# Fitting a nanobody to the strands of a Ralstonia protein

A site built largely from β-strands poses a mixed chemical problem: backbone groups need hydrogen-bond partners, nonpolar side chains need cover, and charged ones need water or a countercharge. The target here, a probable signal peptide protein from Ralstonia, presented all of these to a nanobody (VHH).

Target sequence, possibly one domain of the protein: MKLYAFHRAGRIALIAGSLLAIGQSASSYAAASAPVVPEGYVYRDQLVANASAHCVSIDFKLLSGKTETRHFVDDSYVVLEAKNLGVHYKTANVTFYKSDTQCSGEVLKTKPDVDVSGRFIVFSTSDAS

Starting nanobody: EVQLVESGGGLVQPGGSLRLSCAASGFSFSRFTNIGWVRRAPGKGEELVARIRADGSDTSYADSVKGRFTISADISKNTAYLQMNSLRVEDTAVYYCARVLGGYGIGGVLYLYWGQGTLVTVSS

Predicted starting complex, target first:
Amino acid sequence: MKLYAFHRAGRIALIAGSLLAIGQSASSYAAASAPVVPEGYVYRDQLVANASAHCVSIDFKLLSGKTETRHFVDDSYVVLEAKNLGVHYKTANVTFYKSDTQCSGEVLKTKPDVDVSGRFIVFSTSDAS
Amino acid sequence: EVQLVESGGGLVQPGGSLRLSCAASGFSFSRFTNIGWVRRAPGKGEELVARIRADGSDTSYADSVKGRFTISADISKNTAYLQMNSLRVEDTAVYYCARVLGGYGIGGVLYLYWGQGTLVTVSS
């Protein structure tokens, strides 16, 4: 049973037994000009929630060809605004670190080609195992 | 697979007390897990009334319930509790237990998992 909320004005949506999609962030339309989004790429505001018990890094594959690595400490969420992350490929390499707060040092697991295209990206303990 | 099941709601007179329970399954409380109680009154938005870090080291309460409500957690039972004393008519709501995450570098709370809720009605 899951509930997701964007961090906008502290709002949440409550449901029992179902995933509820929360209303769209106004910031998803703030880009100065609409970027070209080729097949297999995404441009959207996203929320990453890390409840895996491990620090998690995502290596986003940007349209430019550059890798943009973002780190997510355990027991936290982050909003990734499209204007700040840019256009990225729908899959990414994901690394789980043994540490829960430091995305450095001993690696527990690396997963290639993880789907990172959704509005919500959630890591649980099963993702690290 | 993840479930949070609330219980202990009911009808109570003003000034009365209730104890809500929240049993979790599909994940285990660690000492760092944050659990919150959120309420929703008819026609109102959600209010986080209490939050606890499961080891008991950090708690917070909404101003509307400070001094009347006490949140607690028992890691060994994978259960959180809300003791509600000196209940008022304005406490009438559906109460939800939630696994909560704080925003990193931003203010805010994400309710990652929550249950079906338990109704608390305070009326004469």

All structures and mutation effects came from computation, and none was measured experimentally. Numbering runs sequentially along each chain and follows no antibody scheme. Each design was compared with the parent sequence, meaning the best one up to that point.

## CDR3 along the target's strands

The first design carried G108->Q in the binder's CDR3, where the glycine had only grazed target Y77. The mutation was predicted to diminish binding. The glutamine rested against target K2, but the pose shifted: binder G102 and Y104 lost their backbone hydrogen bonds to target Y77, and Y104 left target V73. New contacts, including a backbone bond from G102 to target D75, apparently did not compensate.

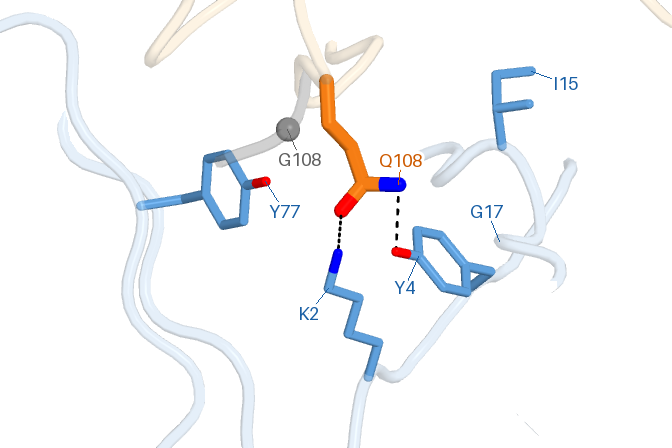
G108->Q near target K2, Y4 and Y77, with the old binder laid onto the new pose, the old side chain gray, the new one orange and target residues blue. Only one of the repeated predictions is pictured each time, with dashes for its possible hydrogen bonds; a bond that most other predictions lack is treated as absent in the text.

Farther along CDR3, L112->D replaced a leucine that lay against target V122. This was predicted to diminish binding sharply, and the nanobody could not be placed with confidence. A likely reason was that aspartate is costly to strip of water and gains little beside a valine.

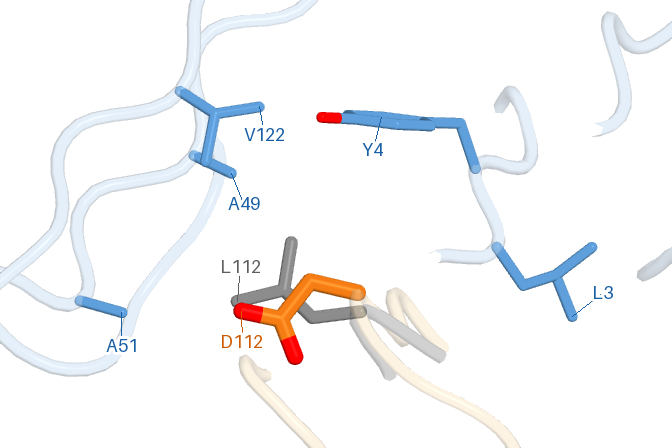
L112->D near target L3, Y4 and V122, with the variant laid onto the parent's pose.

The next design combined L101->Y and Y113->Q in CDR3. L101 had nestled among target A49, D75 and S76, while Y113 had only brushed target S124. Together they were predicted to diminish binding greatly, and no reliable pose emerged. Tyrosine may have been too bulky for the leucine's place, but the two effects could not be separated.

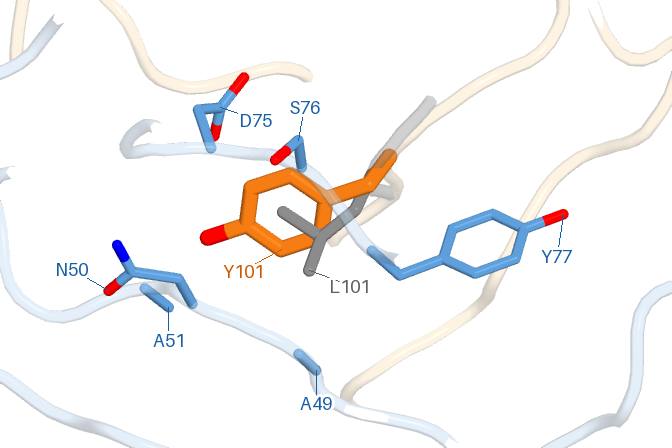
L101->Y among target A49, D75 and S76, with the variant laid onto the parent's pose.

Y111->M exchanged a CDR3 tyrosine that had leaned on target I12. The change was predicted to boost binding, and this design became the parent sequence. In a shifted pose, the methionine met target A5 and I15, while binder framework residue W114 moved from target I15 to F6 and H7. A flexible nonpolar chain probably fitted this surface more easily than a rigid ring.

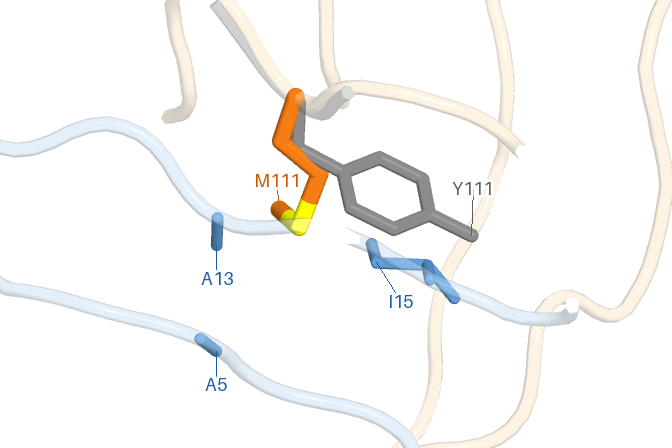
Y111->M beside target A5, A13 and I15, with the old binder laid onto the new pose.

## The loop around target Y77

G107->D put an acid at a CDR3 position where glycine had made glancing contact with target Y77. It was predicted to diminish binding and was dropped. The aspartate scarcely reached target K2 and formed no salt bridge, so the contacts offered no clear explanation for the loss.

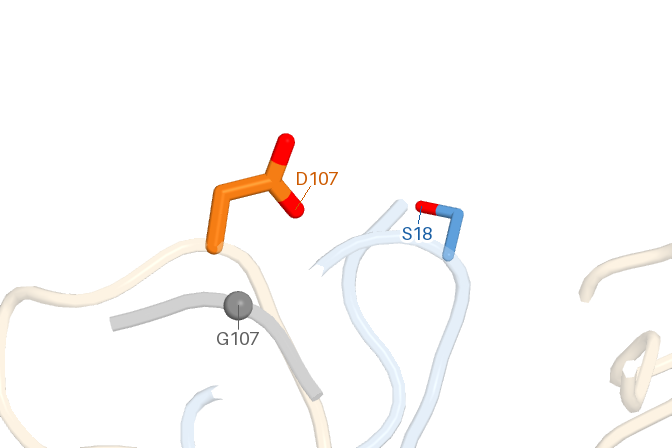
G107->D, shown with target S18.

Another design paired Y104->T with the reversion M111->Y. Binder Y104 had covered target V73 and shared a backbone hydrogen bond with target Y77, and M111 had touched target A5 and I15. The pair was predicted to diminish binding. T104 held no steady contact, and Y111 only skimmed target Y4 and A5. As the pose moved, binder G102 switched its backbone bond from target Y77 to D75, and binder I106 left Y77, although binder G108 gained a bond to it. Looser packing at either mutated position could have been responsible.

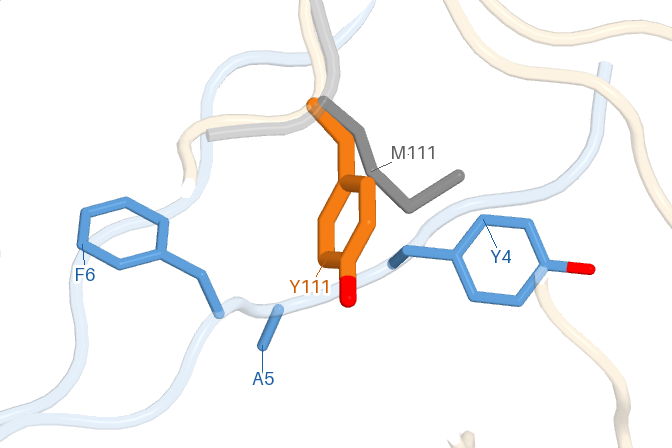
M111->Y near target Y4, A5 and F6, with the old binder laid onto the new pose.

L101->S and G103->F came together in CDR3, replacing the leucine against target A49, D75 and S76 and a glycine at the fringe of target Y77. This design was predicted to diminish binding severely, and it gave no dependable pose. Lost leucine packing and crowding by the new ring were both plausible causes.

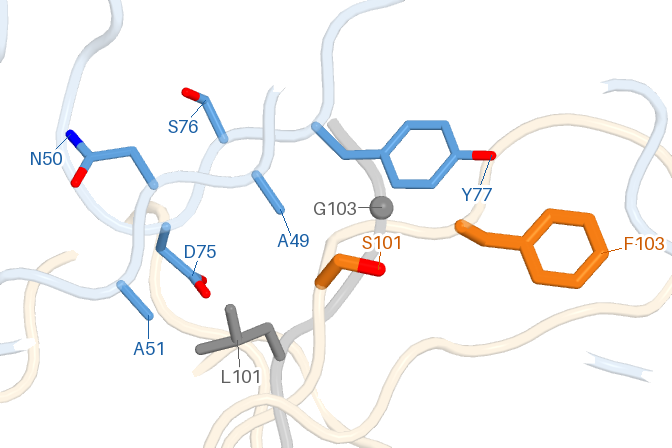
L101->S and G103->F with target A49, D75, S76 and Y77.

Y104->S, made alone, removed the ring that lay over target V73, at a residue whose backbone bonded to target Y77. The mutation was predicted to diminish binding. Serine kept the backbone bond but lost the V73 contact, suggesting that nonpolar packing here added something beyond the main-chain pairing.

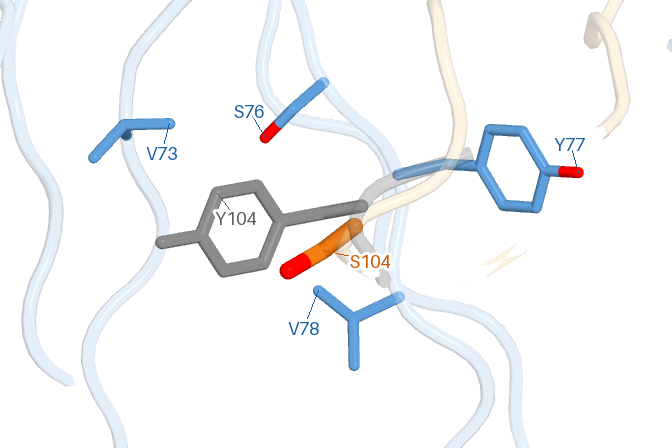
Y104->S beside target V73, Y77 and V78.

## CDR1, CDR3 and the target's N-terminus

S30->R in CDR1 was combined with V109->L in CDR3. The serine had no stable partner on the target, and the valine had only brushed target Y77. The combination was predicted to boost binding, and both mutations joined M111 in the parent sequence. R30 lay against target A53 and formed salt bridges with target D74 and D100. L109 contacted target M1, and its backbone hydrogen-bonded to those of target K2 and Y4, much as neighboring strands pair in a sheet. The gain could have come from charge pairing, backbone pairing or both.

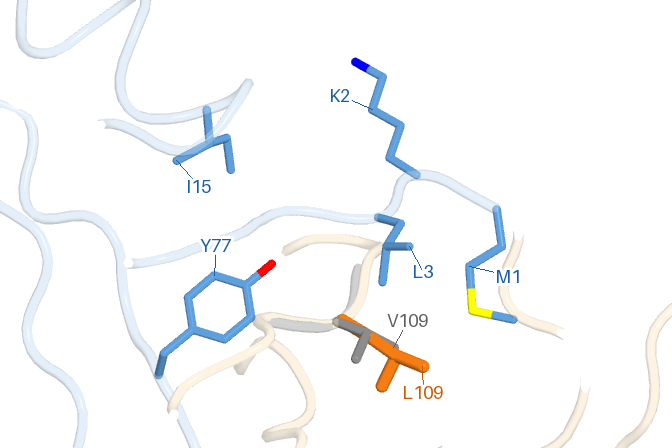
V109->L near target M1, K2 and L3.

R30->F and Y113->M then replaced the arginine that engaged target A53, D74 and D100 and a CDR3 tyrosine that lightly touched target R8 and S124. They were predicted to diminish binding by a wide margin. F30 still met A53 but could form no salt bridges, and M113 had no lasting contact. Losing the positive charge beside the aspartates seemed the likelier cause, though it was not isolated.

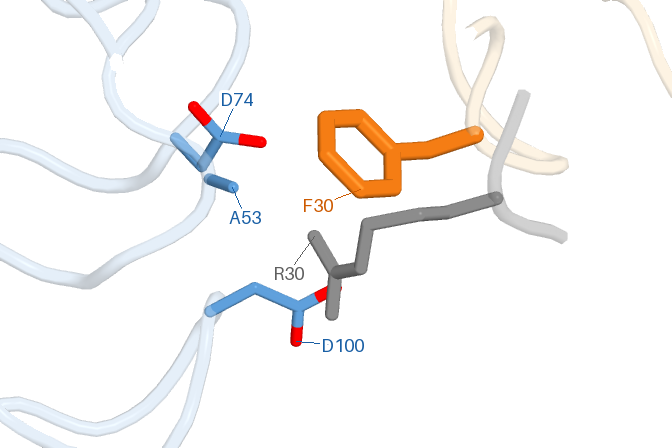
R30->F with target A53, D74 and D100.

Two CDR3 leucines changed in the design carrying L101->A and L109->I. The former had sat against target A49, D75 and S76, and the latter had touched target M1 while pairing with the backbone of K2 and Y4. The changes were predicted to diminish binding steeply, leaving no trustworthy pose. Alanine may have left a gap, or isoleucine, which branches close to the backbone, may have disturbed the pairing.

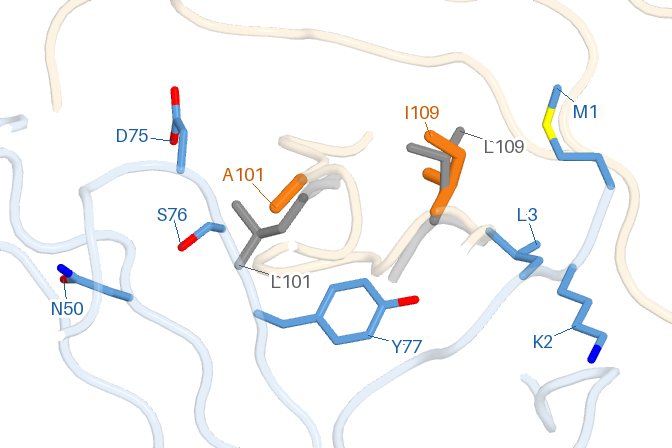
L109->I and L101->A with target M1, K2, D75 and S76.

R30->N with L101->T altered both the arginine bridging to target D74 and D100 and the leucine beside target A49, D75 and S76. This pair was predicted to diminish binding greatly. The complex could not be modelled confidently, so any explanation rested on chemistry: asparagine lacks arginine's charge and reach, and threonine offers less nonpolar surface than leucine.

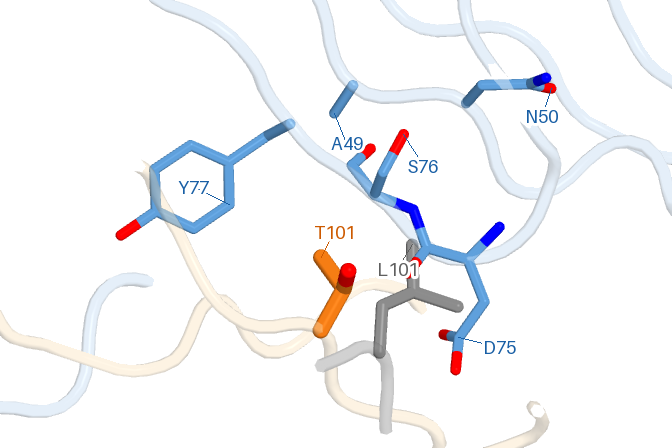
L101->T among target A49, D75 and S76.

## Target V73 to V78 and the neighboring strands

Two CDR3 glycines were replaced in G102->F and G107->D. G102 had shared a backbone hydrogen bond with target Y77, which G107 had only grazed. The design was predicted to boost binding, and both mutations passed into the parent sequence. F102 kept the backbone bond, D107 lay just within reach of target M1 and K2, and binder L109 gained contact with target L3.

Neither new side chain packed firmly on the target, so the contacts explained little. Replacing flexible glycines might have steadied the loop, but G107->D alone had been unfavorable in an earlier parent. Its effect may have depended on its neighbors, or F102 may have outweighed it.

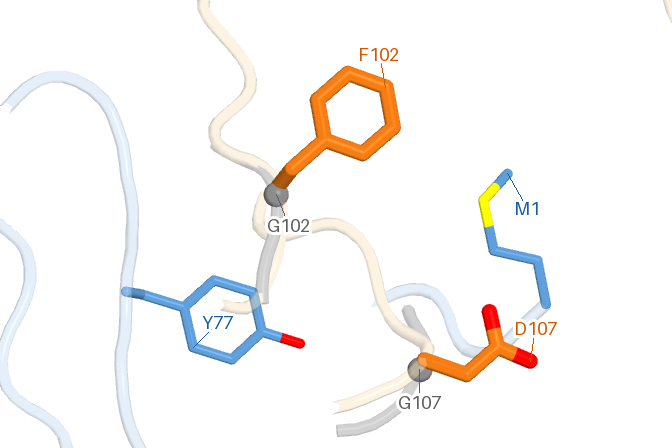
G102->F and G107->D near target M1 and Y77.

On this parent, R30->N was paired with L101->H. The arginine had contacted target A53 and at this stage bridged only to D74, while the leucine had remained against target A49, D75 and S76. The mutations were predicted to diminish binding sharply, with no credible pose. A polar, flat histidine may have been a poor substitute for leucine, and the lost charge may also have mattered.

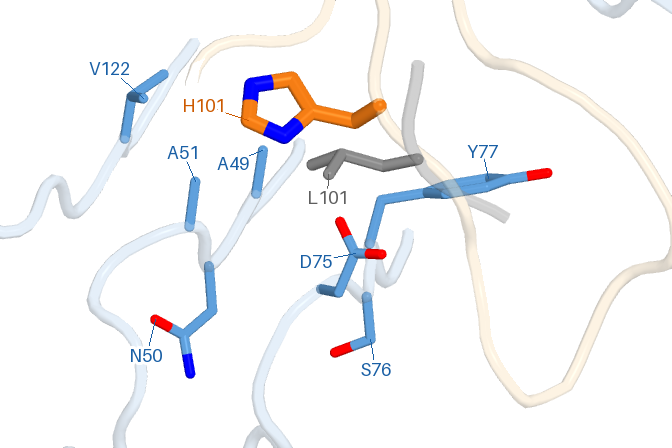
L101->H with target A49, D75, S76 and V122.

Y104->T was then made alone, at the tyrosine that covered target V73 and bonded to the backbone of target Y77. It was predicted to leave binding about the same, and the parent sequence was kept. Threonine preserved the backbone bond and touched target V78, while binder G108 gained a hydrogen bond to Y77. Its methyl group plausibly supplied packing that serine could not. Threonine had found no such contact in the earlier design with Y111, so this tolerance probably depended on the rest of the loop.

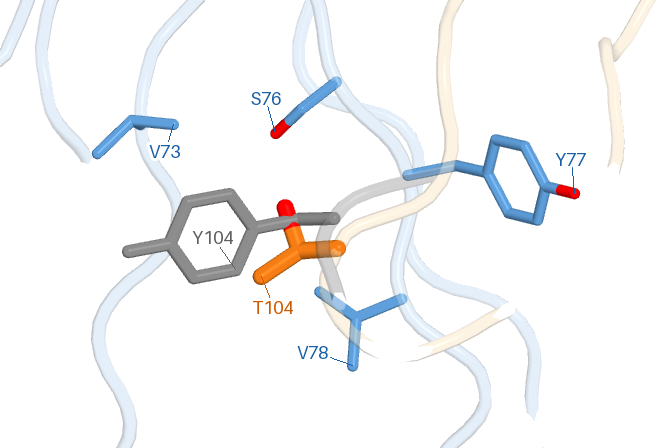
Y104->T beside target V73, Y77 and V78.

The reversion R30->S was combined with L109->T. R30 had engaged target A53 and D74, and L109 had rested on target M1 and L3 while pairing with K2 and Y4. The design was predicted to diminish binding. S30 made no steady contact, and T109 kept the backbone bonds and the L3 contact but lost M1. Because the pairing survived, the loss probably reflected side-chain contacts at one or both positions.

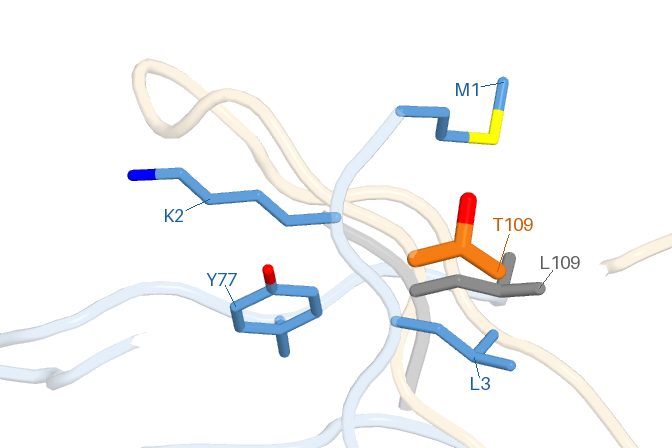
L109->T near target M1, K2 and L3.

## The whole interface

The best design overall carried S30->R, G102->F, G107->D, V109->L and Y111->M. Together these were predicted to boost binding greatly over the starting nanobody, and the interface was modelled with confidence.

Its sequence: EVQLVESGGGLVQPGGSLRLSCAASGFSFRRFTNIGWVRRAPGKGEELVARIRADGSDTSYADSVKGRFTISADISKNTAYLQMNSLRVEDTAVYYCARVLFGYGIDGLLMLYWGQGTLVTVSS

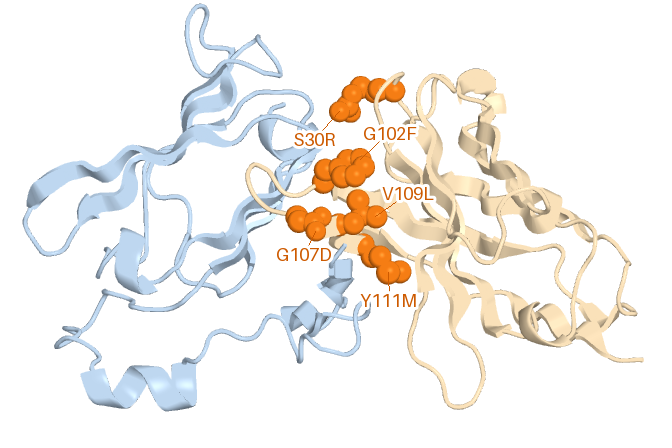
The whole final complex, with the target pale blue, the binder pale orange and the side chains that differ from the start as orange spheres.

The predictions favored a CDR3 that paired its backbone with two stretches of the target. Binder L109 and M111 bonded along target K2, Y4 and F6, while binder F102 and Y104 bonded to target Y77. Nonpolar side chains surrounded these bonds, with binder I106 and L110 on target Y77, binder L112 on target V122, and framework W114 on target A5 and H7. On the binder, methionine was preferred to tyrosine at 111, leucine was retained at 109, and position 104 suited tyrosine or, in the final loop, threonine. The target's acidic patch was met by binder R30 at D74 and by binder R99 and N34 at D75.

The predictions disfavored aspartate at binder position 112, glutamine at 108 and serine at 104. Every design that replaced L101 fared far worse, and every one that removed R30 lost ground, although each also carried a second mutation. The favored course was therefore to keep leucine at 101 and a long positive side chain at 30, and to preserve both the backbone pairing and the nonpolar packing around it.